# Side-chain changes in a nanobody against a bacterial four-helix bundle protein

The target is a bacterial four-helix bundle protein with the sequence: MTENFQHKELAQGRWFSFDLMEQLGNIGSEVNRAINWKNKSDKQRSTNAFHRALELIYLTVEDKKNRKRLHEILLMREALCDFFVGQNQFKSTDQSWQKYFLQFGYAARRNRL

The starting binder, a nanobody numbered sequentially along its chain, is: QVQLVESGGGSAQPGGSLRLSCAVSGSPFIPHALGWFRQAPGKQRELVARIIAFGGETNYADSVKGRFTISRDNGWNTVYLQSNSLKPEDSAVYYCNVVVYRFDSGEFYNYWGQGTQVTVSS

Folding the sequences together gives this model.
């Protein structure tokens, strides 16, 4: 019980050691998984990946180093929810979401060398 | 649908300062970058300063480094350019720019303001 709590705290602590580009890259990986399962008609696995992406966004919003970027993070969340569970008012596509997240993967990899 | 309005231009003495502001309004999409460009008569529009939205990286033209500072508010409703130690060669029309990603097209779009004149007397 206590050991599981410690691992959970370490996992949450490790998330906050990532810079924002790394955090957005990991969110993008979950979004890509959600899209892939959606296209395979596996609604449950798609929904699970989408919810993991939202959980990572929540942690990203709670990260104090991101305070000055909350507006754009929350707009992204709004657009994502619109796509997966809303009316798609943004008219997003699978391809436009995949293209969107490419920019963060490149930036994260560039910083790591 | 995204509107940019510059203000704070005008005349300055050499060595003086001006603070340019850009009000961003309308129905903004997720911003990618915001910045300031300038264009002197007979010249091409050139980058002065830029902020990348998520990374926070700033870029400055070599001619303004150490003299100009770009900043913005947390909501991206206003972008500023603090222009210190002004020189006659800084005279130009200054344009605010925002780059947004459009999820319907999958493309980056540039939006521009109408410009504000900065004139540094000799």
């Amino acid at each position: 019980m206590t050991e599981n709590f410690q691992h959970k705290e370490l996992a949450q602590g490790r998330w906050f050691s990532f810079d924002l580009m790394e955090q957005l890259g990991n969110i993008g990986s979950e979004v890509n998984r959600a899209i892939n399962w959606k296209n395979k008609s596996d609604k449950q696995r798609s929904t699970n990946a989408f919810h993991r992406a939202l959980e990572l966004i929540y942690l990203t919003v709670e990260d104090k180093k991101n305070r000055k970027r909350l507006h754009e993070i929350l707009l992204m969340r709004e657009a994502l929810c619109d796509f997966f569970v809303g009316q798609n008012q943004f008219k997003s596509t699978d391809q436009s979401w995949q293209k969107y997240f490419l920019q963060f993967g490149y930036a994260a990899r560039r910083n790591r060398l | 649908q995204v509107q940019l309005v510059e203000s704070g231009g005008g005349s300055a003495q050499p060595g003086g300062s001006l603070r340019l502001s850009c009000a961003v309004s309308g129905s903004p999409f997720i911003p990618h970058a915001l910045g300031w460009f300038r264009q002197a008569p007979g010249k091409q529009r050139e980058l002065v300063a830029r902020i990348i939205a998520f990374g926070g990286e700033t870029n400055y033209a070599d001619s303004v480094k150490g003299r100009f500072t770009i900043s913005r508010d947390n909501g991206w409703n206003t972008v500023y350019l603090q222009s210190n130690s002004l020189k006659p060669e800084d005279s130009a029309v200054y344009y605010c720019n925002v780059v947004v990603y459009r999820f319907d097209s999958g493309e980056f779009y540039n939006y521009w303001g109408q410009g504000t004149q900065v004139t540094v007397s000799s």

All structures and binding effects described here are computed, not measured.

## Step 1: F103S and G106Y

Predicted engagement of the target by the F103S/G106Y variant falls sharply, and no reliable pose emerges. In the parent sequence, CDR3 residue Phe103 packs against target Ser92, Ser96, Trp97 and Tyr100, while the binder's Gly106 backbone hydrogen-bonds to target Lys99. Serine removes the ring, and tyrosine may crowd the loop. Either could be responsible.

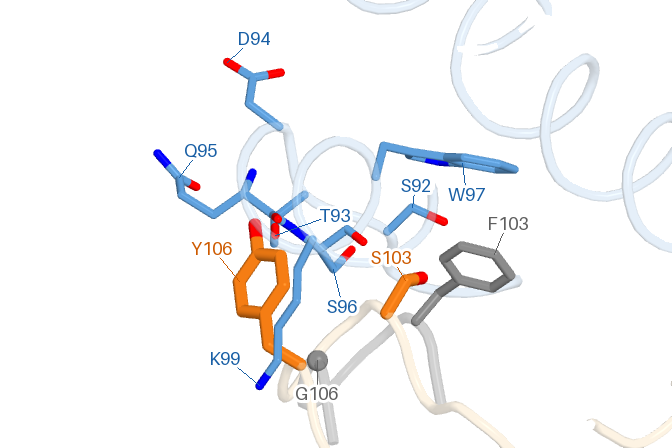
F103S and G106Y laid onto the parent pose near target Ser96, Trp97 and Lys99, with old side chains gray, new ones orange and target residues blue. Each close-up shows one of several predicted models, with close polar atoms joined by dashes; the text goes by what most predictions agree on, which may be fewer bonds.

## Step 2: H32N and F108Y

The H32N/F108Y variant is predicted to bind about as well as the parent sequence. In CDR1, Asn32 preserves the hydrogen bond that histidine makes to target Gln103. In CDR3, Tyr108 grazes that same glutamine, where phenylalanine has no lasting contact. The binder's Phe54 loses its packing on target Met21. Neither change is kept.

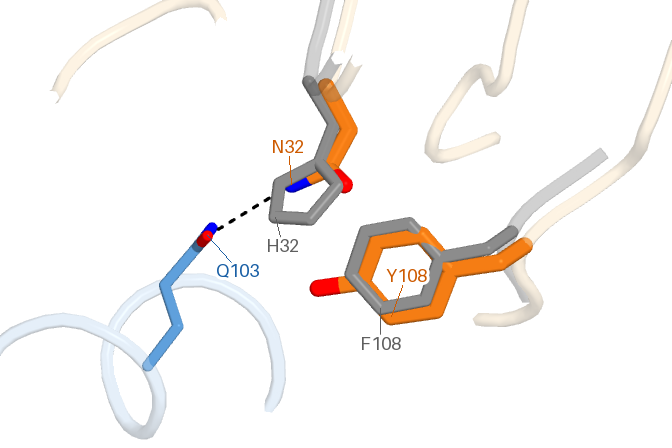
H32N and F108Y beside target Gln103.

## Step 3: A53Y and E107V

Computation places A53Y/E107V far below the parent sequence, with no dependable pose. Ala53 in CDR2 lies just within reach of target Arg69 and Glu72, where a tyrosine may not fit. Valine cannot form the salt bridge that CDR3's Glu107 makes with target Lys99. The two possible costs cannot be separated.

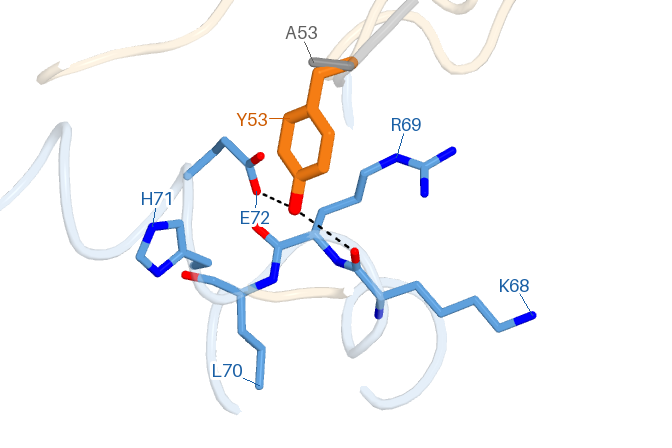
A53Y near target Lys68, Arg69 and Glu72.

## Step 4: P28R and G56D

Modelled engagement strengthens with P28R/G56D. Pro28 in CDR1 has no stable contact, whereas the long arginine reaches a target loop, hydrogen-bonding to the Gln89 backbone and packing against Phe90. In CDR2, Asp56 only brushes target Arg69, as glycine does, and nearby Ala53 gains packing on target Glu72. Neither change is tested alone, so the credit is shared. Both enter the parent sequence.

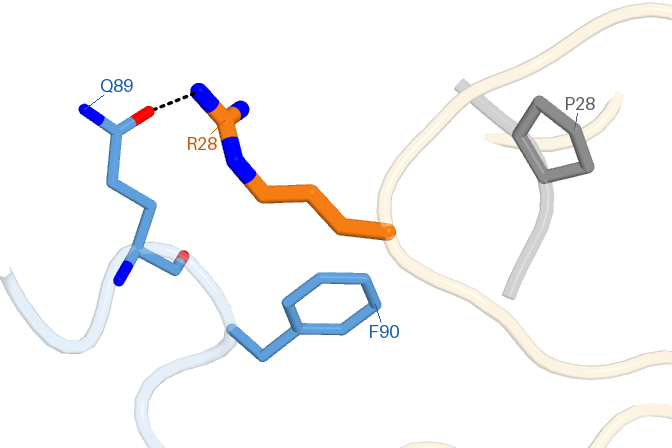
P28R with target Gln89 and Phe90, the old binder laid onto the new pose.

## Step 5: F103A

The F103A variant is expected to bind far worse, and the model finds no convincing pose. The parent's Phe103 rests against target Ala79, Ser92, Ser96, Trp97 and Tyr100. A methyl group cannot cover this partly aromatic surface, which suggests that the ring anchors CDR3. Phenylalanine stays.

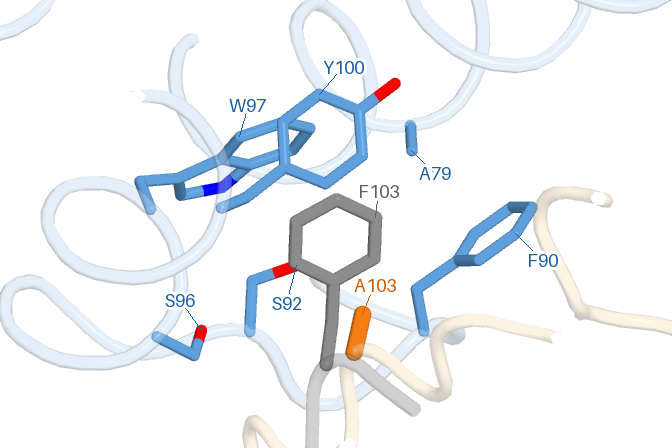
F103A among target Ala79, Ser92, Ser96, Trp97 and Tyr100.

## Step 6: H32Q and F108Y

The prediction puts H32Q/F108Y above the parent sequence. The binder's Gln32 retains histidine's hydrogen bond to target Gln103, and Tyr108 adds a glancing contact with target Lys99. Elsewhere, binder Phe54 gains a backbone hydrogen bond to target Glu72, binder Asp56 a salt bridge with target Arg69, and binder Tyr101 packing on target Lys99, while Ala53 loses its packing.

Glutamine's longer reach may suit this site better than asparagine, but step 2 uses a different parent, so the comparison is imperfect. Both changes are carried forward.

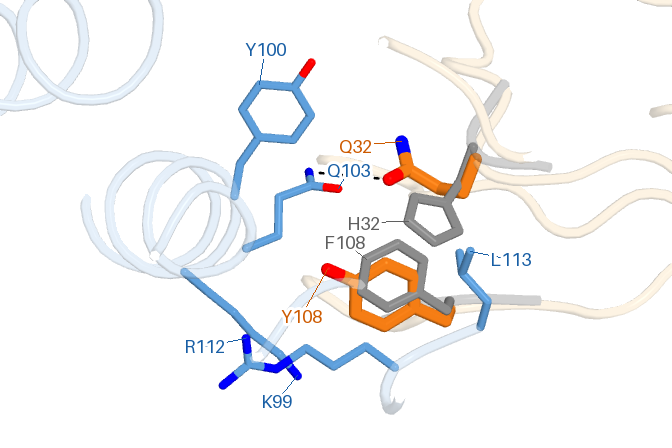
H32Q and F108Y near target Lys99, Tyr100 and Gln103.

## Step 7: F54Y and D56T

Predicted engagement drops steeply with F54Y/D56T, and the pose shifts. The parent's Phe54 sits among target Leu20, Met21, Leu24, Glu72, Ile73, Tyr100 and Phe104. Tyr54 keeps only Met21 and Phe104, moving toward target Glu22, Ala107 and Ala108. A hydroxyl may be costly to bury in this largely hydrophobic pocket, but Thr56 also gives up the salt bridge to target Arg69, so the cause is uncertain.

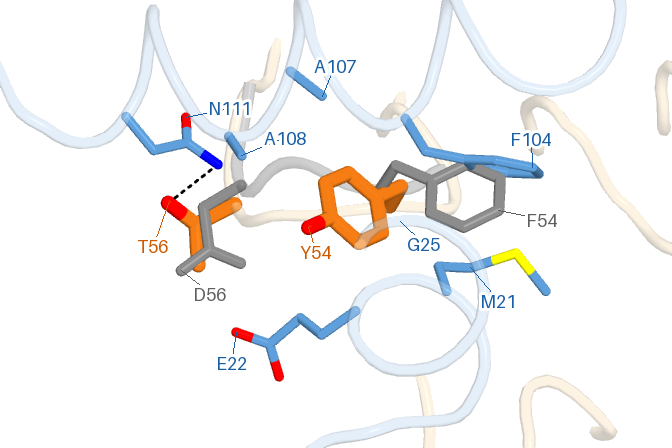
F54Y and D56T near target Met21, Glu22 and Phe104, the old binder laid onto the new pose.

## Step 8: F103Y

The F103Y variant is predicted to bind worse. The binder's Tyr103 keeps most of the ring contacts and the backbone hydrogen bond, but trades packing on target Ser96 for Phe90. Binder Arg28 stops packing on target Gln89 and Phe90 and pairs with target Glu78, while binder Tyr101 loses target Lys99. The added hydroxyl appears to disturb a close fit, and the change is dropped.

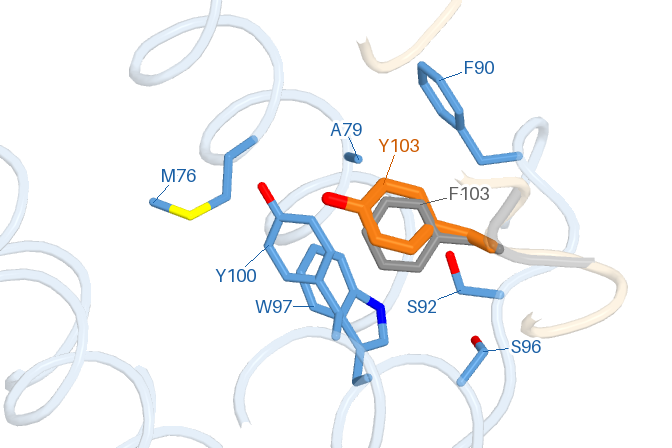
F103Y among target Ala79, Phe90, Trp97 and Tyr100.

## Step 9: Y101W and F103I

In the calculation, Y101W/F103I ranks far below the parent sequence and has no trustworthy pose. The parent's Tyr101, in CDR3, hydrogen-bonds to the target's Ser96 backbone and packs on Ser96, Lys99 and Tyr100. Tryptophan lacks its hydroxyl. At position 103, isoleucine is hydrophobic but branched, and probably a poor replacement for a flat ring. This pair alone cannot show which change matters.

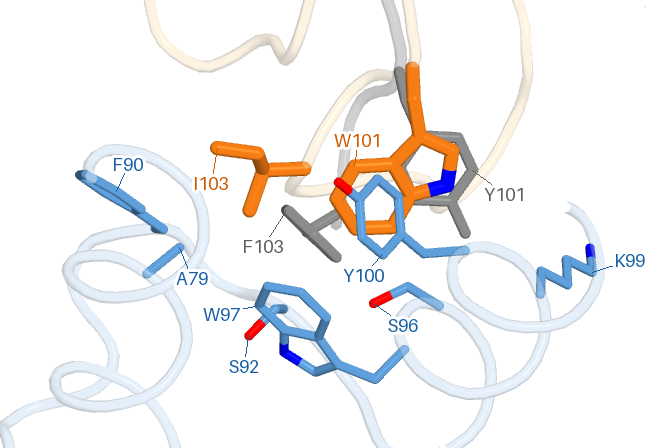
Y101W and F103I near target Ser96, Trp97, Lys99 and Tyr100.

## Step 10: G55S

Computed engagement increases with G55S. Gly55 in CDR2 makes only faint contact with target Arg69, whereas serine packs against target Met21 at the edge of the pocket holding the binder's Phe54. Binder Glu57 gains a salt bridge with target Arg110, although Asp56 loses its bridge to target Arg69 and Ile30 its packing on target Tyr100. A small side chain seems to fill spare room and reseat the loop. Ser55 joins the parent sequence.

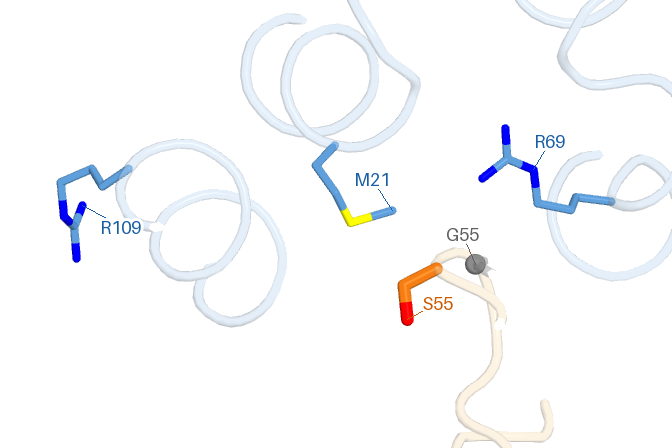
G55S with target Met21, Arg69 and Arg109.

## Step 11: Y101W

The Y101W variant is expected to bind about as well as the parent sequence. Tryptophan loses the hydrogen bond to the target's Ser96 backbone but still packs on Ser96, Lys99 and Tyr100, and binder Ile30 regains target Tyr100. Broad aromatic packing may therefore be enough here. This also points to F103I as the likelier problem in step 9. Tyr101 is retained.

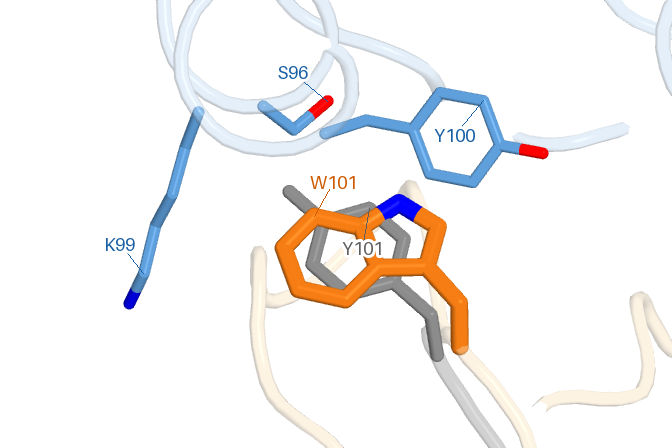
Y101W against target Ser96, Lys99 and Tyr100.

## Step 12: R28P and D104S

Modelling places R28P/D104S level with the parent sequence. Proline gives up arginine's contacts with target Gln89 and Phe90 and only skims Leu75, while binder Pro31 gains packing on target Glu72. In CDR3, Ser104 packs on target Lys91 just as aspartate does. Neither charged side chain appears essential, though the changes could offset each other. The parent sequence is unchanged.

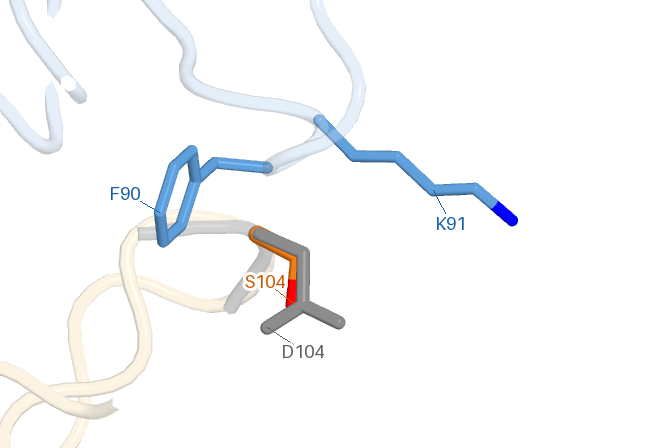
D104S beside target Phe90 and Lys91.

## Step 13: R28P and F54L

Predicted engagement weakens greatly with R28P/F54L. Pro28 behaves as in step 12. Leu54 keeps packing on target Glu72 and Phe104 but loses Leu20, Leu24, Ile73 and Tyr100. Salt bridges from binder Glu57 to target Arg110 and from framework Arg72 to target Glu72 also disappear. Because R28P is tolerated in the previous pair, the likelier cause is that leucine underfills the pocket.

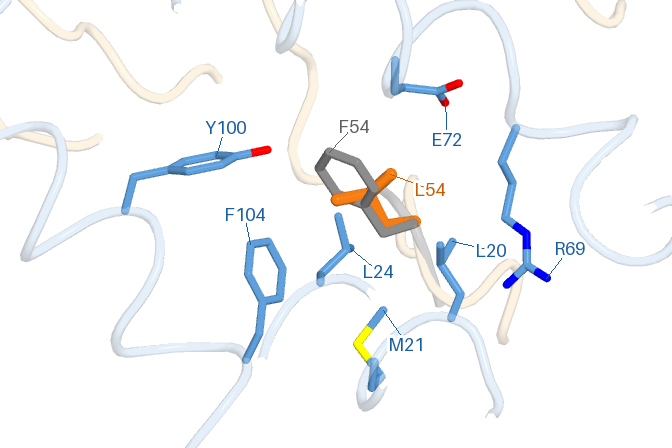
F54L among target Leu20, Leu24, Glu72, Tyr100 and Phe104.

## Step 14: Y101H

The Y101H variant is predicted to bind much worse. Histidine still packs on target Ser96 and Tyr100, but loses both the hydrogen bond to the Ser96 backbone and the packing on Lys99. Tryptophan lacks that bond too without a clear penalty, so the smaller, more polar ring and its missing lysine contact are the more plausible explanation. Tyrosine stays.

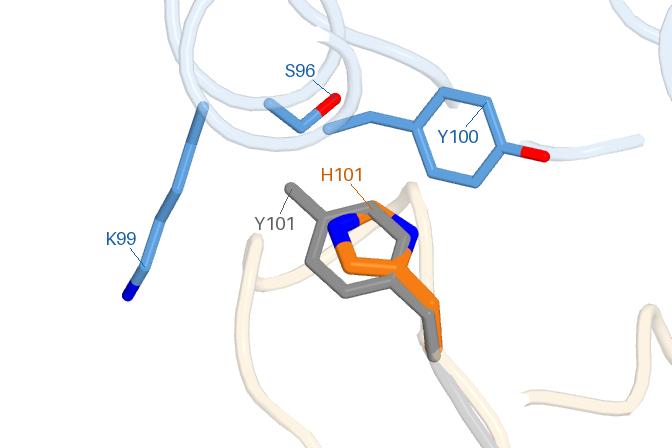
Y101H beside target Ser96, Lys99 and Tyr100.

## Step 15: F103W

The computed ranking of F103W lies far below the parent sequence. Tryptophan keeps every contact of phenylalanine and adds target Phe90, while binder Ser55 loses target Met21. The contacts do not readily explain so large a drop, though the bulkier ring may strain the fit. The change is not kept.

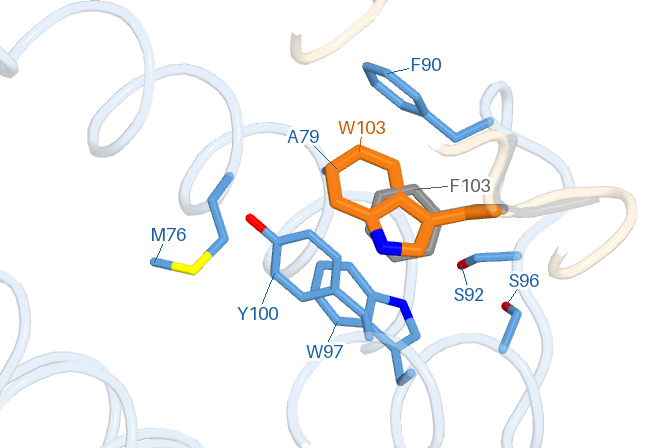
F103W among target Ala79, Phe90, Trp97 and Tyr100.

## Step 16: I30T and P31D

Modelled engagement declines sharply with I30T/P31D. In the parent's CDR1, Ile30 packs on target Leu75 and Met76, and Pro31 lightly touches Leu75. Neither polar replacement holds a contact. Binder Phe29 moves onto target Glu72, Leu75 and Ala79, while binder Phe54 loses target Ile73, Tyr100 and its backbone bond to Glu72. Lost hydrophobic packing and a loop freed from proline may both contribute. Neither change is kept.

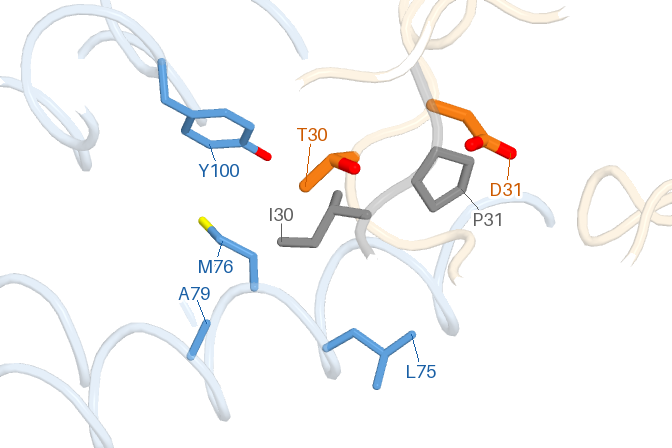
I30T and P31D near target Leu75, Met76 and Ala79.

## The resulting design

The best design is the parent sequence established in step 10, carrying P28R, H32Q, G55S, G56D and F108Y. It is predicted to bind far better than the starting nanobody, with a confidently modelled interface.

Its sequence is: QVQLVESGGGSAQPGGSLRLSCAVSGSRFIPQALGWFRQAPGKQRELVARIIAFSDETNYADSVKGRFTISRDNGWNTVYLQSNSLKPEDSAVYYCNVVVYRFDSGEYYNYWGQGTQVTVSS

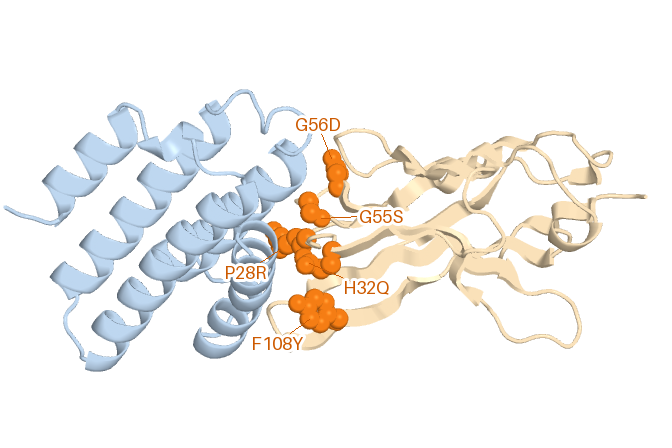
The final complex, with the target pale blue, the binder pale orange and side chains that differ from the start shown as orange spheres.

## What the predictions favor

The predictions favor two phenylalanines as anchors. Binder Phe103 lies against target Ala79, Ser92, Ser96, Trp97 and Tyr100, where alanine, tyrosine and tryptophan each do worse alone, and serine and isoleucine do worse in pairs. Binder Phe54 fills the pocket around target Leu20, Leu24, Ile73 and Phe104, although its alternatives are tested only in pairs.

Binder position 101 favors a large aromatic ring, tyrosine or tryptophan, that reaches target Lys99. Ile30 and Pro31 suit the hydrophobic patch at target Leu75 and Met76, and serine at binder position 55 improves on glycine beside target Met21.

Around this core, the favored binder offers polar partners: Gln32 for target Gln103, Glu57 for target Arg110 and Glu107 for target Lys99. Their individual contributions are not isolated, and binder positions 28 and 104 appear more forgiving.

The changes to avoid are resizing either anchor or adding a hydroxyl to it, placing histidine at 101, and making 30 and 31 polar together. Bulky residues at 53 and 106 are also suspect, though each is seen only alongside another change.